# Nanobody swaps against an Actinomycetota thioredoxin family protein

The surface this nanobody covered, on a thioredoxin family protein from Actinomycetota, was mostly loop. One stretch offered exposed backbone and leucine side chains, beside a shorter loop leading into a helix with charged residues.

Target sequence: MDVELLYFDQCPHWRLADERLREALTAVGRADQSISYVQVDTAEDAAGSGFAGSPTILVNGRDPFRAPGPTPGGLSCRLFSTPNGLAGSPTVEQLSSVLR

Starting nanobody: EVQLVESGGGLVQPGGSLRLSCAASRFEISKNEMYWVRQAPGKGLEWVSEISVFDGETKYPDSVKGRFTISRDNAKNTLYLQMNSLRPEDTAVYYCAALKISDDDDDDGDGGVYRGQGTLVTVSS

Backbone model:
Amino acid sequence: MDVELLYFDQCPHWRLADERLREALTAVGRADQSISYVQVDTAEDAAGSGFAGSPTILVNGRDPFRAPGPTPGGLSCRLFSTPNGLAGSPTVEQLSSVLR
Amino acid sequence: EVQLVESGGGLVQPGGSLRLSCAASRFEISKNEMYWVRQAPGKGLEWVSEISVFDGETKYPDSVKGRFTISRDNAKNTLYLQMNSLRPEDTAVYYCAALKISDDDDDDGDGGVYRGQGTLVTVSS
Repeated sequence: MDVELLYFDQCPHWRLADERLREALTAVGRADQSISYVQVDTAEDAAGSGFAGSPTILVNGRDPFRAPGPTPGGLSCRLFSTPNGLAGSPTVEQLSSVLR
Repeated sequence: EVQLVESGGGLVQPGGSLRLSCAASRFEISKNEMYWVRQAPGKGLEWVSEISVFDGETKYPDSVKGRFTISRDNAKNTLYLQMNSLRPEDTAVYYCAALKISDDDDDDGDGGVYRGQGTLVTVSS
């Protein structure tokens, strides 16, 4: 399994997503799974990756939270819909569901 | 205290247009990622537009692309959503939302998201 966290440093909620991602990996019995961190600094960096706003989490090269339709490369902070409302990160439960 | 206040909702016929406004207090719309989201009766929240401060791009899901336009007036500290070619399925409570870029005063449990109380849009004949 490949797990990547793509982030734009000026969108600080990637730190919350990292914490939740690690917790979700532990919860699904993958506590030793490494996470590849990819810093996105420019719109060119974003265009050359699967980046859909910070944070973007790729599981085996796919974004399980991506909204339908093509997204042009660009720098943005990502907003997630969770069962508890809008958030800057998926919940641990949402991450666990996609990490099984 | 930060306030976001939506207005401009109402009853409109299919094919009609509305412009929603979101006035901000103690919060600079020009310096933050801004979003419009909506919640149809009995459904979850759906993202419908975004304007980024980092690249200036506006972004939309396919369900509204070409019909909705997000914009802002920095002098009035106000965010807008122009909605054209409205359909009955666009009926929802519409909220403006913001992500806090700073992480030192994250005062909500969902990652520093601000949201207004919403404005109702009803598209019906």

The structures and binding outcomes described here were all computed, and none was measured. Numbering is sequential along each chain, with no antibody scheme.

At the start, the binder's Glu33 and Tyr35 in CDR1 hydrogen-bonded to the backbone of target Cys77. Phe54 in CDR2 lay against target Phe8, Gln10, Cys11 and Cys77, while Val113 in CDR3 covered target Leu79, Leu86 and Ala87. Every swap below was in the binder, and each variant was built from and compared with the best design so far, called the reference.

## Ser102 to Gln, Gly111 to Ala

Swapping Ser102 to Gln and Gly111 to Ala in CDR3 left predicted binding essentially unchanged, and the reference stayed. Ser102 had only grazed target Pro12, and glutamine found no lasting partner. Position 111 bonded to target His13 through its backbone, which alanine also did.

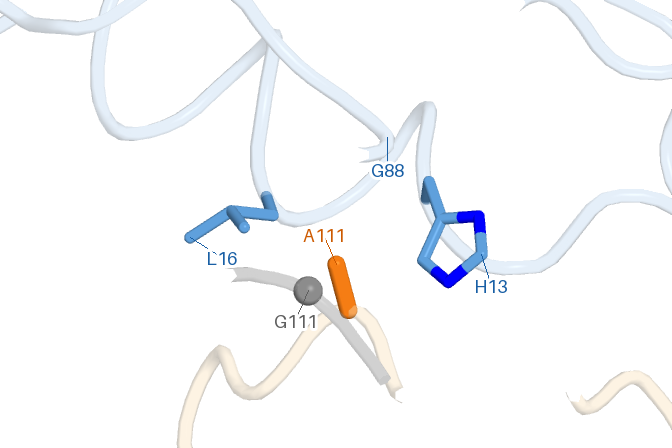
Gly111 to Ala is shown near target His13, Leu16 and Gly88, with the old side chain gray, the new one orange and target residues blue. Only one of the repeated predictions is pictured each time, with dashes for its possible hydrogen bonds; only those that persist from model to model count as bonds in the text.

## Lys59 to Ile, Leu99 to Phe

The variant with Lys59 to Ile in CDR2 and Leu99 to Phe in CDR3 underperformed badly in silico and could not be placed reliably on the target. Lys59 had made only marginal contact, whereas Leu99 had rested against target His13 and Cys77. A rigid ring may have been too bulky there.

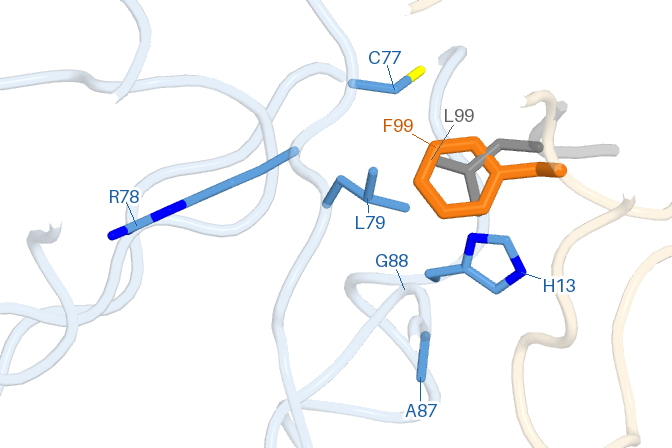
Leu99 to Phe is shown among target His13, Cys77, Arg78 and Leu79.

## Leu99 to Val, Gly109 to Asp

With Leu99 to Val and Gly109 to Asp in CDR3, predicted binding improved, and this became the reference. The shorter valine touched target Pro12 and His13 instead of His13 and Cys77. Asp109 lost glycine's backbone hydrogen bond to target Arg20 and merely brushed His13, while framework Trp47 gained contact with target Pro68. A compact residue at 99 perhaps seated better, but neither swap was tested alone.

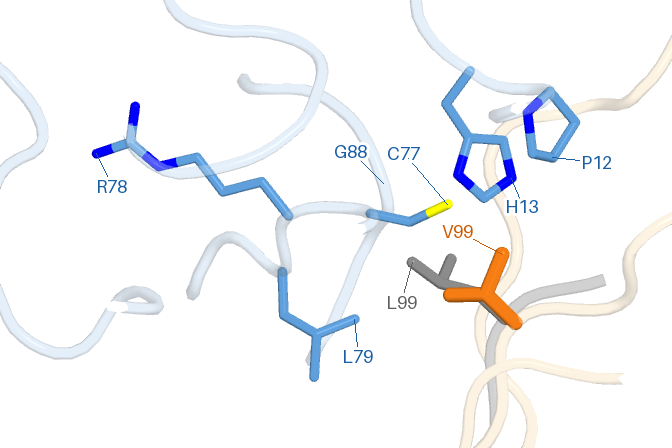
Leu99 to Val is shown with target Pro12, His13, Cys77 and Leu79.

## Tyr35 to Pro, Val113 to Ile

Changing Tyr35 to Pro and Val113 to Ile greatly reduced predicted binding, leaving no trustworthy pose. Tyr35 had bonded to the backbone of target Cys77 and leaned on Leu79. Proline cannot donate that bond and can distort a strand, while isoleucine added bulk where valine had met the target's leucines. Either could have contributed.

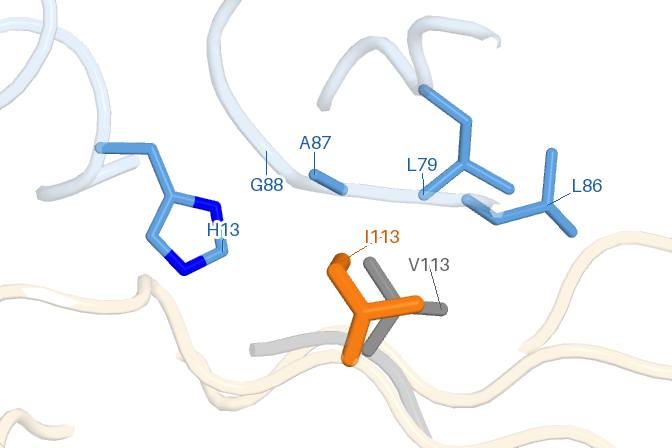
Val113 to Ile is shown beside target His13, Leu79, Leu86 and Ala87.

## Asp109 to Val, Val113 to Met

The pairing of Asp109 to Val with Val113 to Met was predicted to bind far more weakly, and no dependable arrangement emerged. Asp109 had hardly touched the target, whereas Val113 had covered its leucine patch. Methionine may have been too long for that spot, although removing a charge could also have altered CDR3.

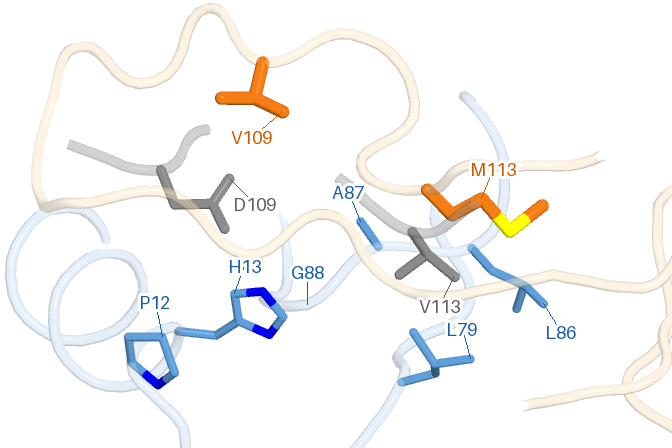
Val113 to Met and Asp109 to Val are shown with target Pro12, His13, Leu79 and Leu86.

## Asp55 to Asn, Val113 to Ile

Predicted binding fell with Asp55 to Asn in CDR2 and Val113 to Ile. Isoleucine kept valine's partners and added target His13, but Asn55 lost the hydrogen bond to the backbone of target Leu75. Binder Lys59 also let go of that backbone, and binder Asp105 lost its salt bridge to target Arg15. The polar losses plausibly outweighed the added packing.

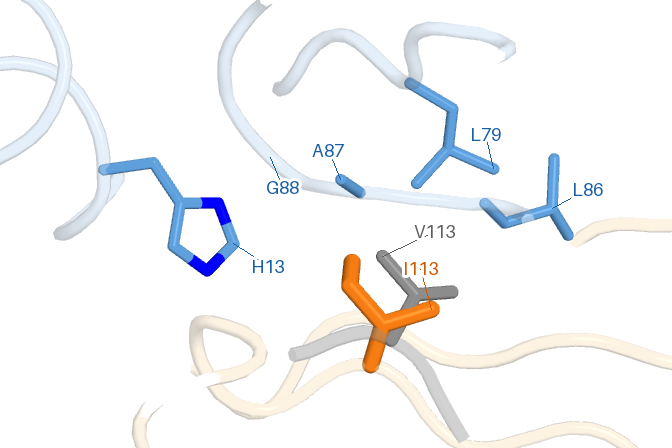
Val113 to Ile is shown against target His13, Leu79, Leu86 and Ala87.

## Phe54 to Asp, Asp55 to Phe

Exchanging neighbours, Phe54 to Asp and Asp55 to Phe, sharply reduced predicted binding and left the pose uncertain. Phe54 had spanned both target loops, and Asp55 had bonded to the backbone of target Leu75. The exchange probably put a charge where a ring had been sheltered, and a ring where a polar group had served.

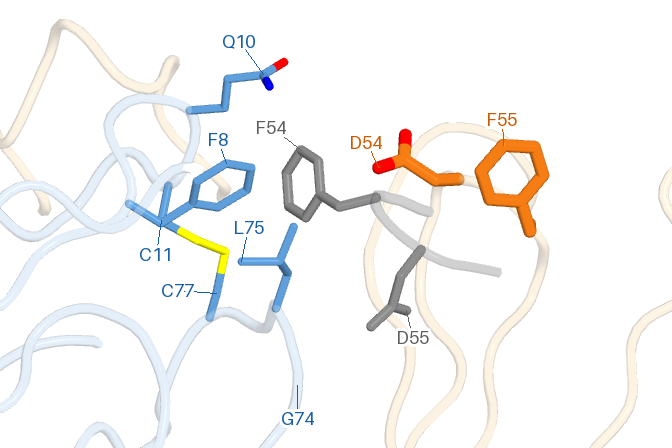
Phe54 to Asp and Asp55 to Phe are overlaid on the reference pose near target Phe8, Gln10, Cys11, Leu75 and Cys77.

## Tyr35 to Arg, Asp105 to Tyr

The variant carrying Tyr35 to Arg and, in CDR3, Asp105 to Tyr underperformed in silico. Arginine kept tyrosine's contacts and added a hydrogen bond to target Ser76, while Tyr105 traded the salt bridge with target Arg15 for contact with Pro12. The binder shifted, and its Ser52 and Asp55 lost their bonds to the backbone of target Leu75. The local gains apparently did not repay those losses.

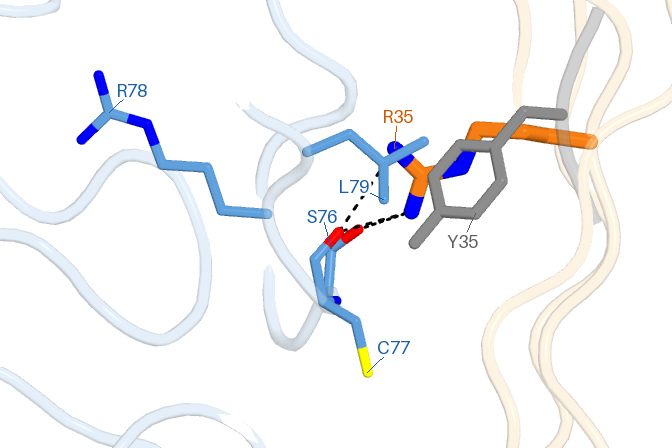
Tyr35 to Arg is shown alongside target Ser76, Cys77, Arg78 and Leu79.

## Glu33 to Gln, Tyr35 to His

The variant carrying Glu33 to Gln and Tyr35 to His outperformed the reference in silico and replaced it. Both residues kept their hydrogen bonds to the backbone of target Cys77, and Gln33 also touched target Ser76. Binder Phe54 spread onto target Leu75 and Ser76, and binder Val99 reached target Leu79, although the binder lost Trp47 packing and the Asp55 hydrogen bond. A neutral amide and a smaller ring may together have fitted this loop more closely.

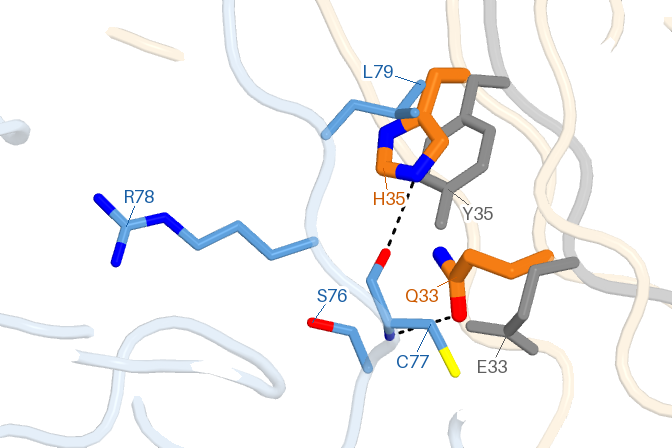
Tyr35 to His and Glu33 to Gln are shown along target Ser76 through Leu79.

## Lys59 to Leu, Ala97 to Tyr

Combining Lys59 to Leu with Ala97 to Tyr, at the base of CDR3, gave much weaker predicted binding. Leu59 added target Pro70 to its contact with Pro72, and Tyr97 pressed on target Leu79 and Leu86, which alanine had scarcely reached. However, the pose moved and binder His35 lost its bond to target Cys77. The added bulk may have levered CDR1 out of position.

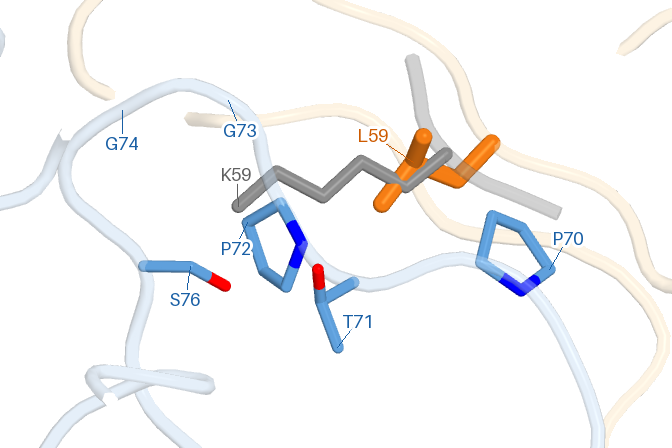
Lys59 to Leu is shown near target Pro70, Thr71, Pro72 and Ser76.

## Gln33 to Asn, Asp105 to Gly

After Gln33 to Asn and Asp105 to Gly, predicted binding dropped steeply. Asn33 still touched target Ser76 but lost Cys77, presumably because its amide fell short. Gly105 removed a close approach to the like-charged target Asp9, but also the salt bridge to target Arg15. The bond from binder Gly111 to target His13 disappeared too.

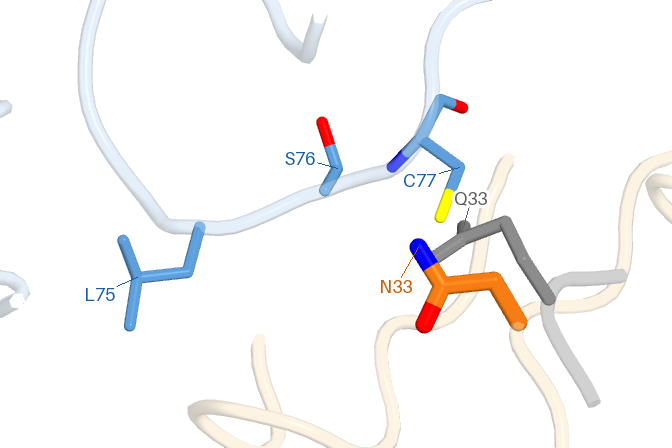
Gln33 to Asn is shown beside target Leu75, Ser76 and Cys77.

## Phe54 to Tyr, Asp105 to Glu

The swaps Phe54 to Tyr and Asp105 to Glu underperformed by a wide margin in silico. Tyrosine kept the ring's partners except target Ser76, while glutamate failed to hold the salt bridge to target Arg15. That bridge may depend on length as well as charge, and the new hydroxyl may have been awkward to bury.

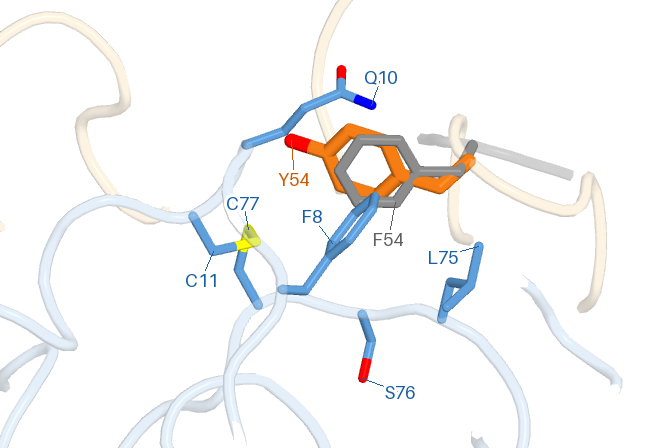
Phe54 to Tyr is shown among target Phe8, Gln10, Cys11, Leu75, Ser76 and Cys77.

## Gln33 to Thr, Ser52 to Tyr

With Gln33 to Thr and Ser52 to Tyr in CDR2, the nanobody was predicted to bind much more weakly and had no convincing placement. The old residues had bonded to the backbone of target Cys77 and Leu75, respectively. Threonine was probably too short to replace glutamine, and tyrosine too large to replace serine.

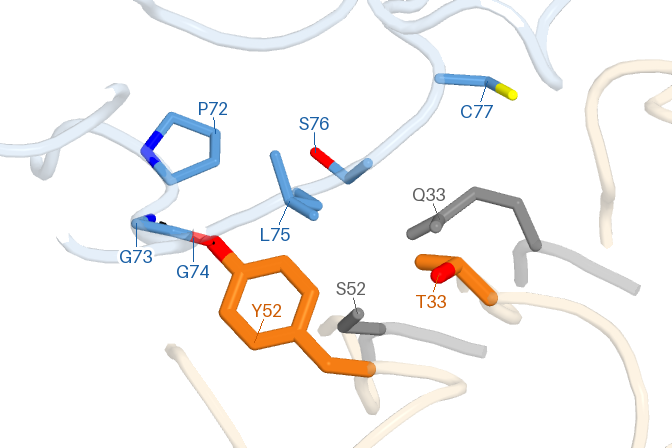
Ser52 to Tyr and Gln33 to Thr are shown along target Pro72 through Cys77.

## Ile101 to Met, Asp104 to Thr

In CDR3, Ile101 to Met and Asp104 to Thr strongly reduced predicted binding. Local contacts did not explain this, since position 101 still touched target Cys77 and position 104 still had no steady partner. Further along, binder Asp110 lost its salt bridge to target Arg20 and binder Gly111 its bond to target His13, suggesting a change in loop shape.

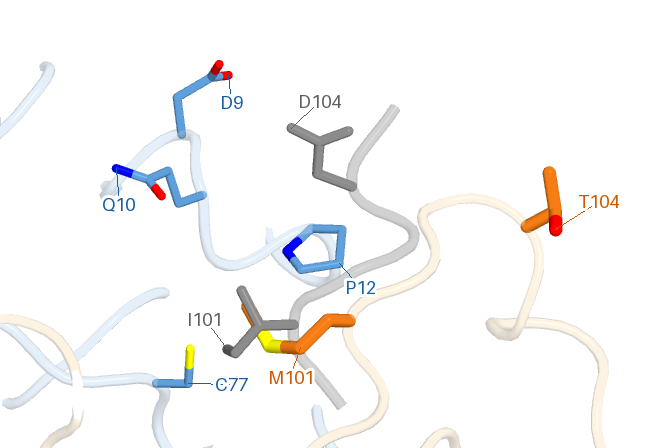
Ile101 to Met and Asp104 to Thr are shown with target Asp9, Gln10, Pro12 and Cys77.

## His35 to Tyr, Asp104 to Tyr

Reverting His35 to Tyr while changing Asp104 to Tyr lowered predicted binding. Tyr35 made the same contacts as histidine and Tyr104 reached target Pro12, but binder Gln33 came off target Ser76. This fitted the idea that a smaller ring suited position 35, without isolating it.

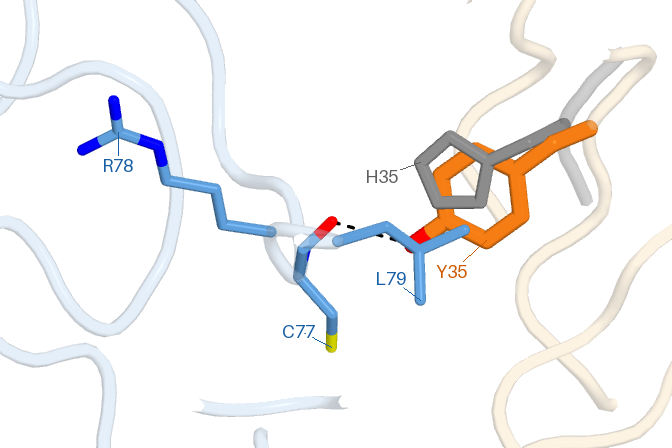
His35 to Tyr is shown next to target Cys77, Arg78 and Leu79.

## Val99 to Phe, Asp109 to Gly

The variant with Val99 to Phe and Asp109 to Gly heavily underperformed in silico. Position 109 stayed peripheral, while the ring left target Pro12 and reached His13, Arg78 and Gly88. The pose shifted, breaking the links from binder His35, Asp110 and Gly111 to target Cys77, Arg20 and His13, respectively. Phenylalanine again seemed too large here.

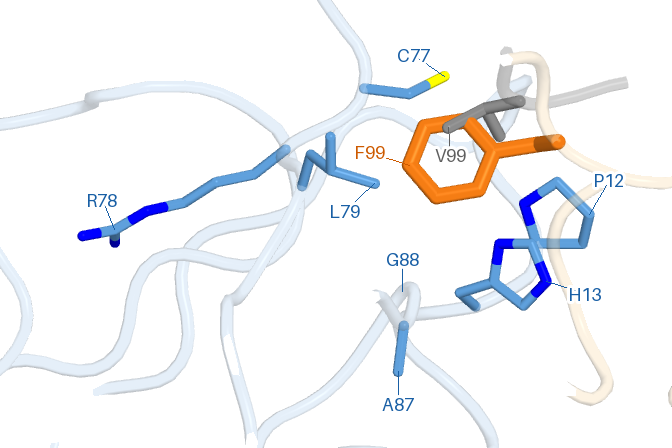
Val99 to Phe is shown among target Pro12, His13, Cys77, Arg78, Leu79 and Gly88.

## The resulting design

The best design carried Glu33 to Gln, Tyr35 to His, Leu99 to Val and Gly109 to Asp. It far outperformed the start in silico, with moderate confidence in its modelled interface.

Final nanobody: EVQLVESGGGLVQPGGSLRLSCAASRFEISKNQMHWVRQAPGKGLEWVSEISVFDGETKYPDSVKGRFTISRDNAKNTLYLQMNSLRPEDTAVYYCAAVKISDDDDDDDDGGVYRGQGTLVTVSS

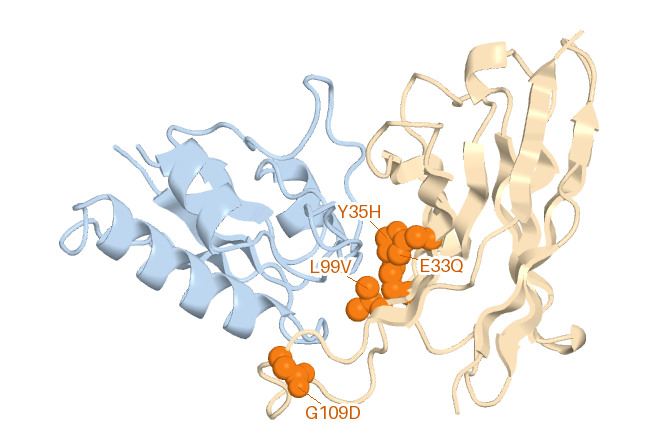
The whole complex is shown with the target pale blue, the binder pale orange and the side chains that differ from the start as orange spheres.

## What this target wants from a binder

Because the swaps came in pairs, preferences at single positions remain inferences. The predictions favored polar side chains of suitable reach along the target's exposed backbone: Gln33 and His35 facing target Cys77, and a small Ser52 facing target Leu75.

For packing, they favored the binder's Phe54 across both target loops and compact valines at 99 and 113. Framework Val37, Leu45 and Arg115 also covered target Leu86, but were never varied. Along the helix, the favored CDR3 paired Asp105 with target Arg15, Asp110 with target Arg20, and the Gly111 backbone with target His13.

The predictions disfavored variants with aromatic bulk at binder positions 52, 97 or 99, larger residues at 113, shorter ones at 33, proline or arginine at 35, or replacements for Phe54 or Asp105. Extra packing tended not to help when it shifted the pose and cost hydrogen bonds to the target's backbone.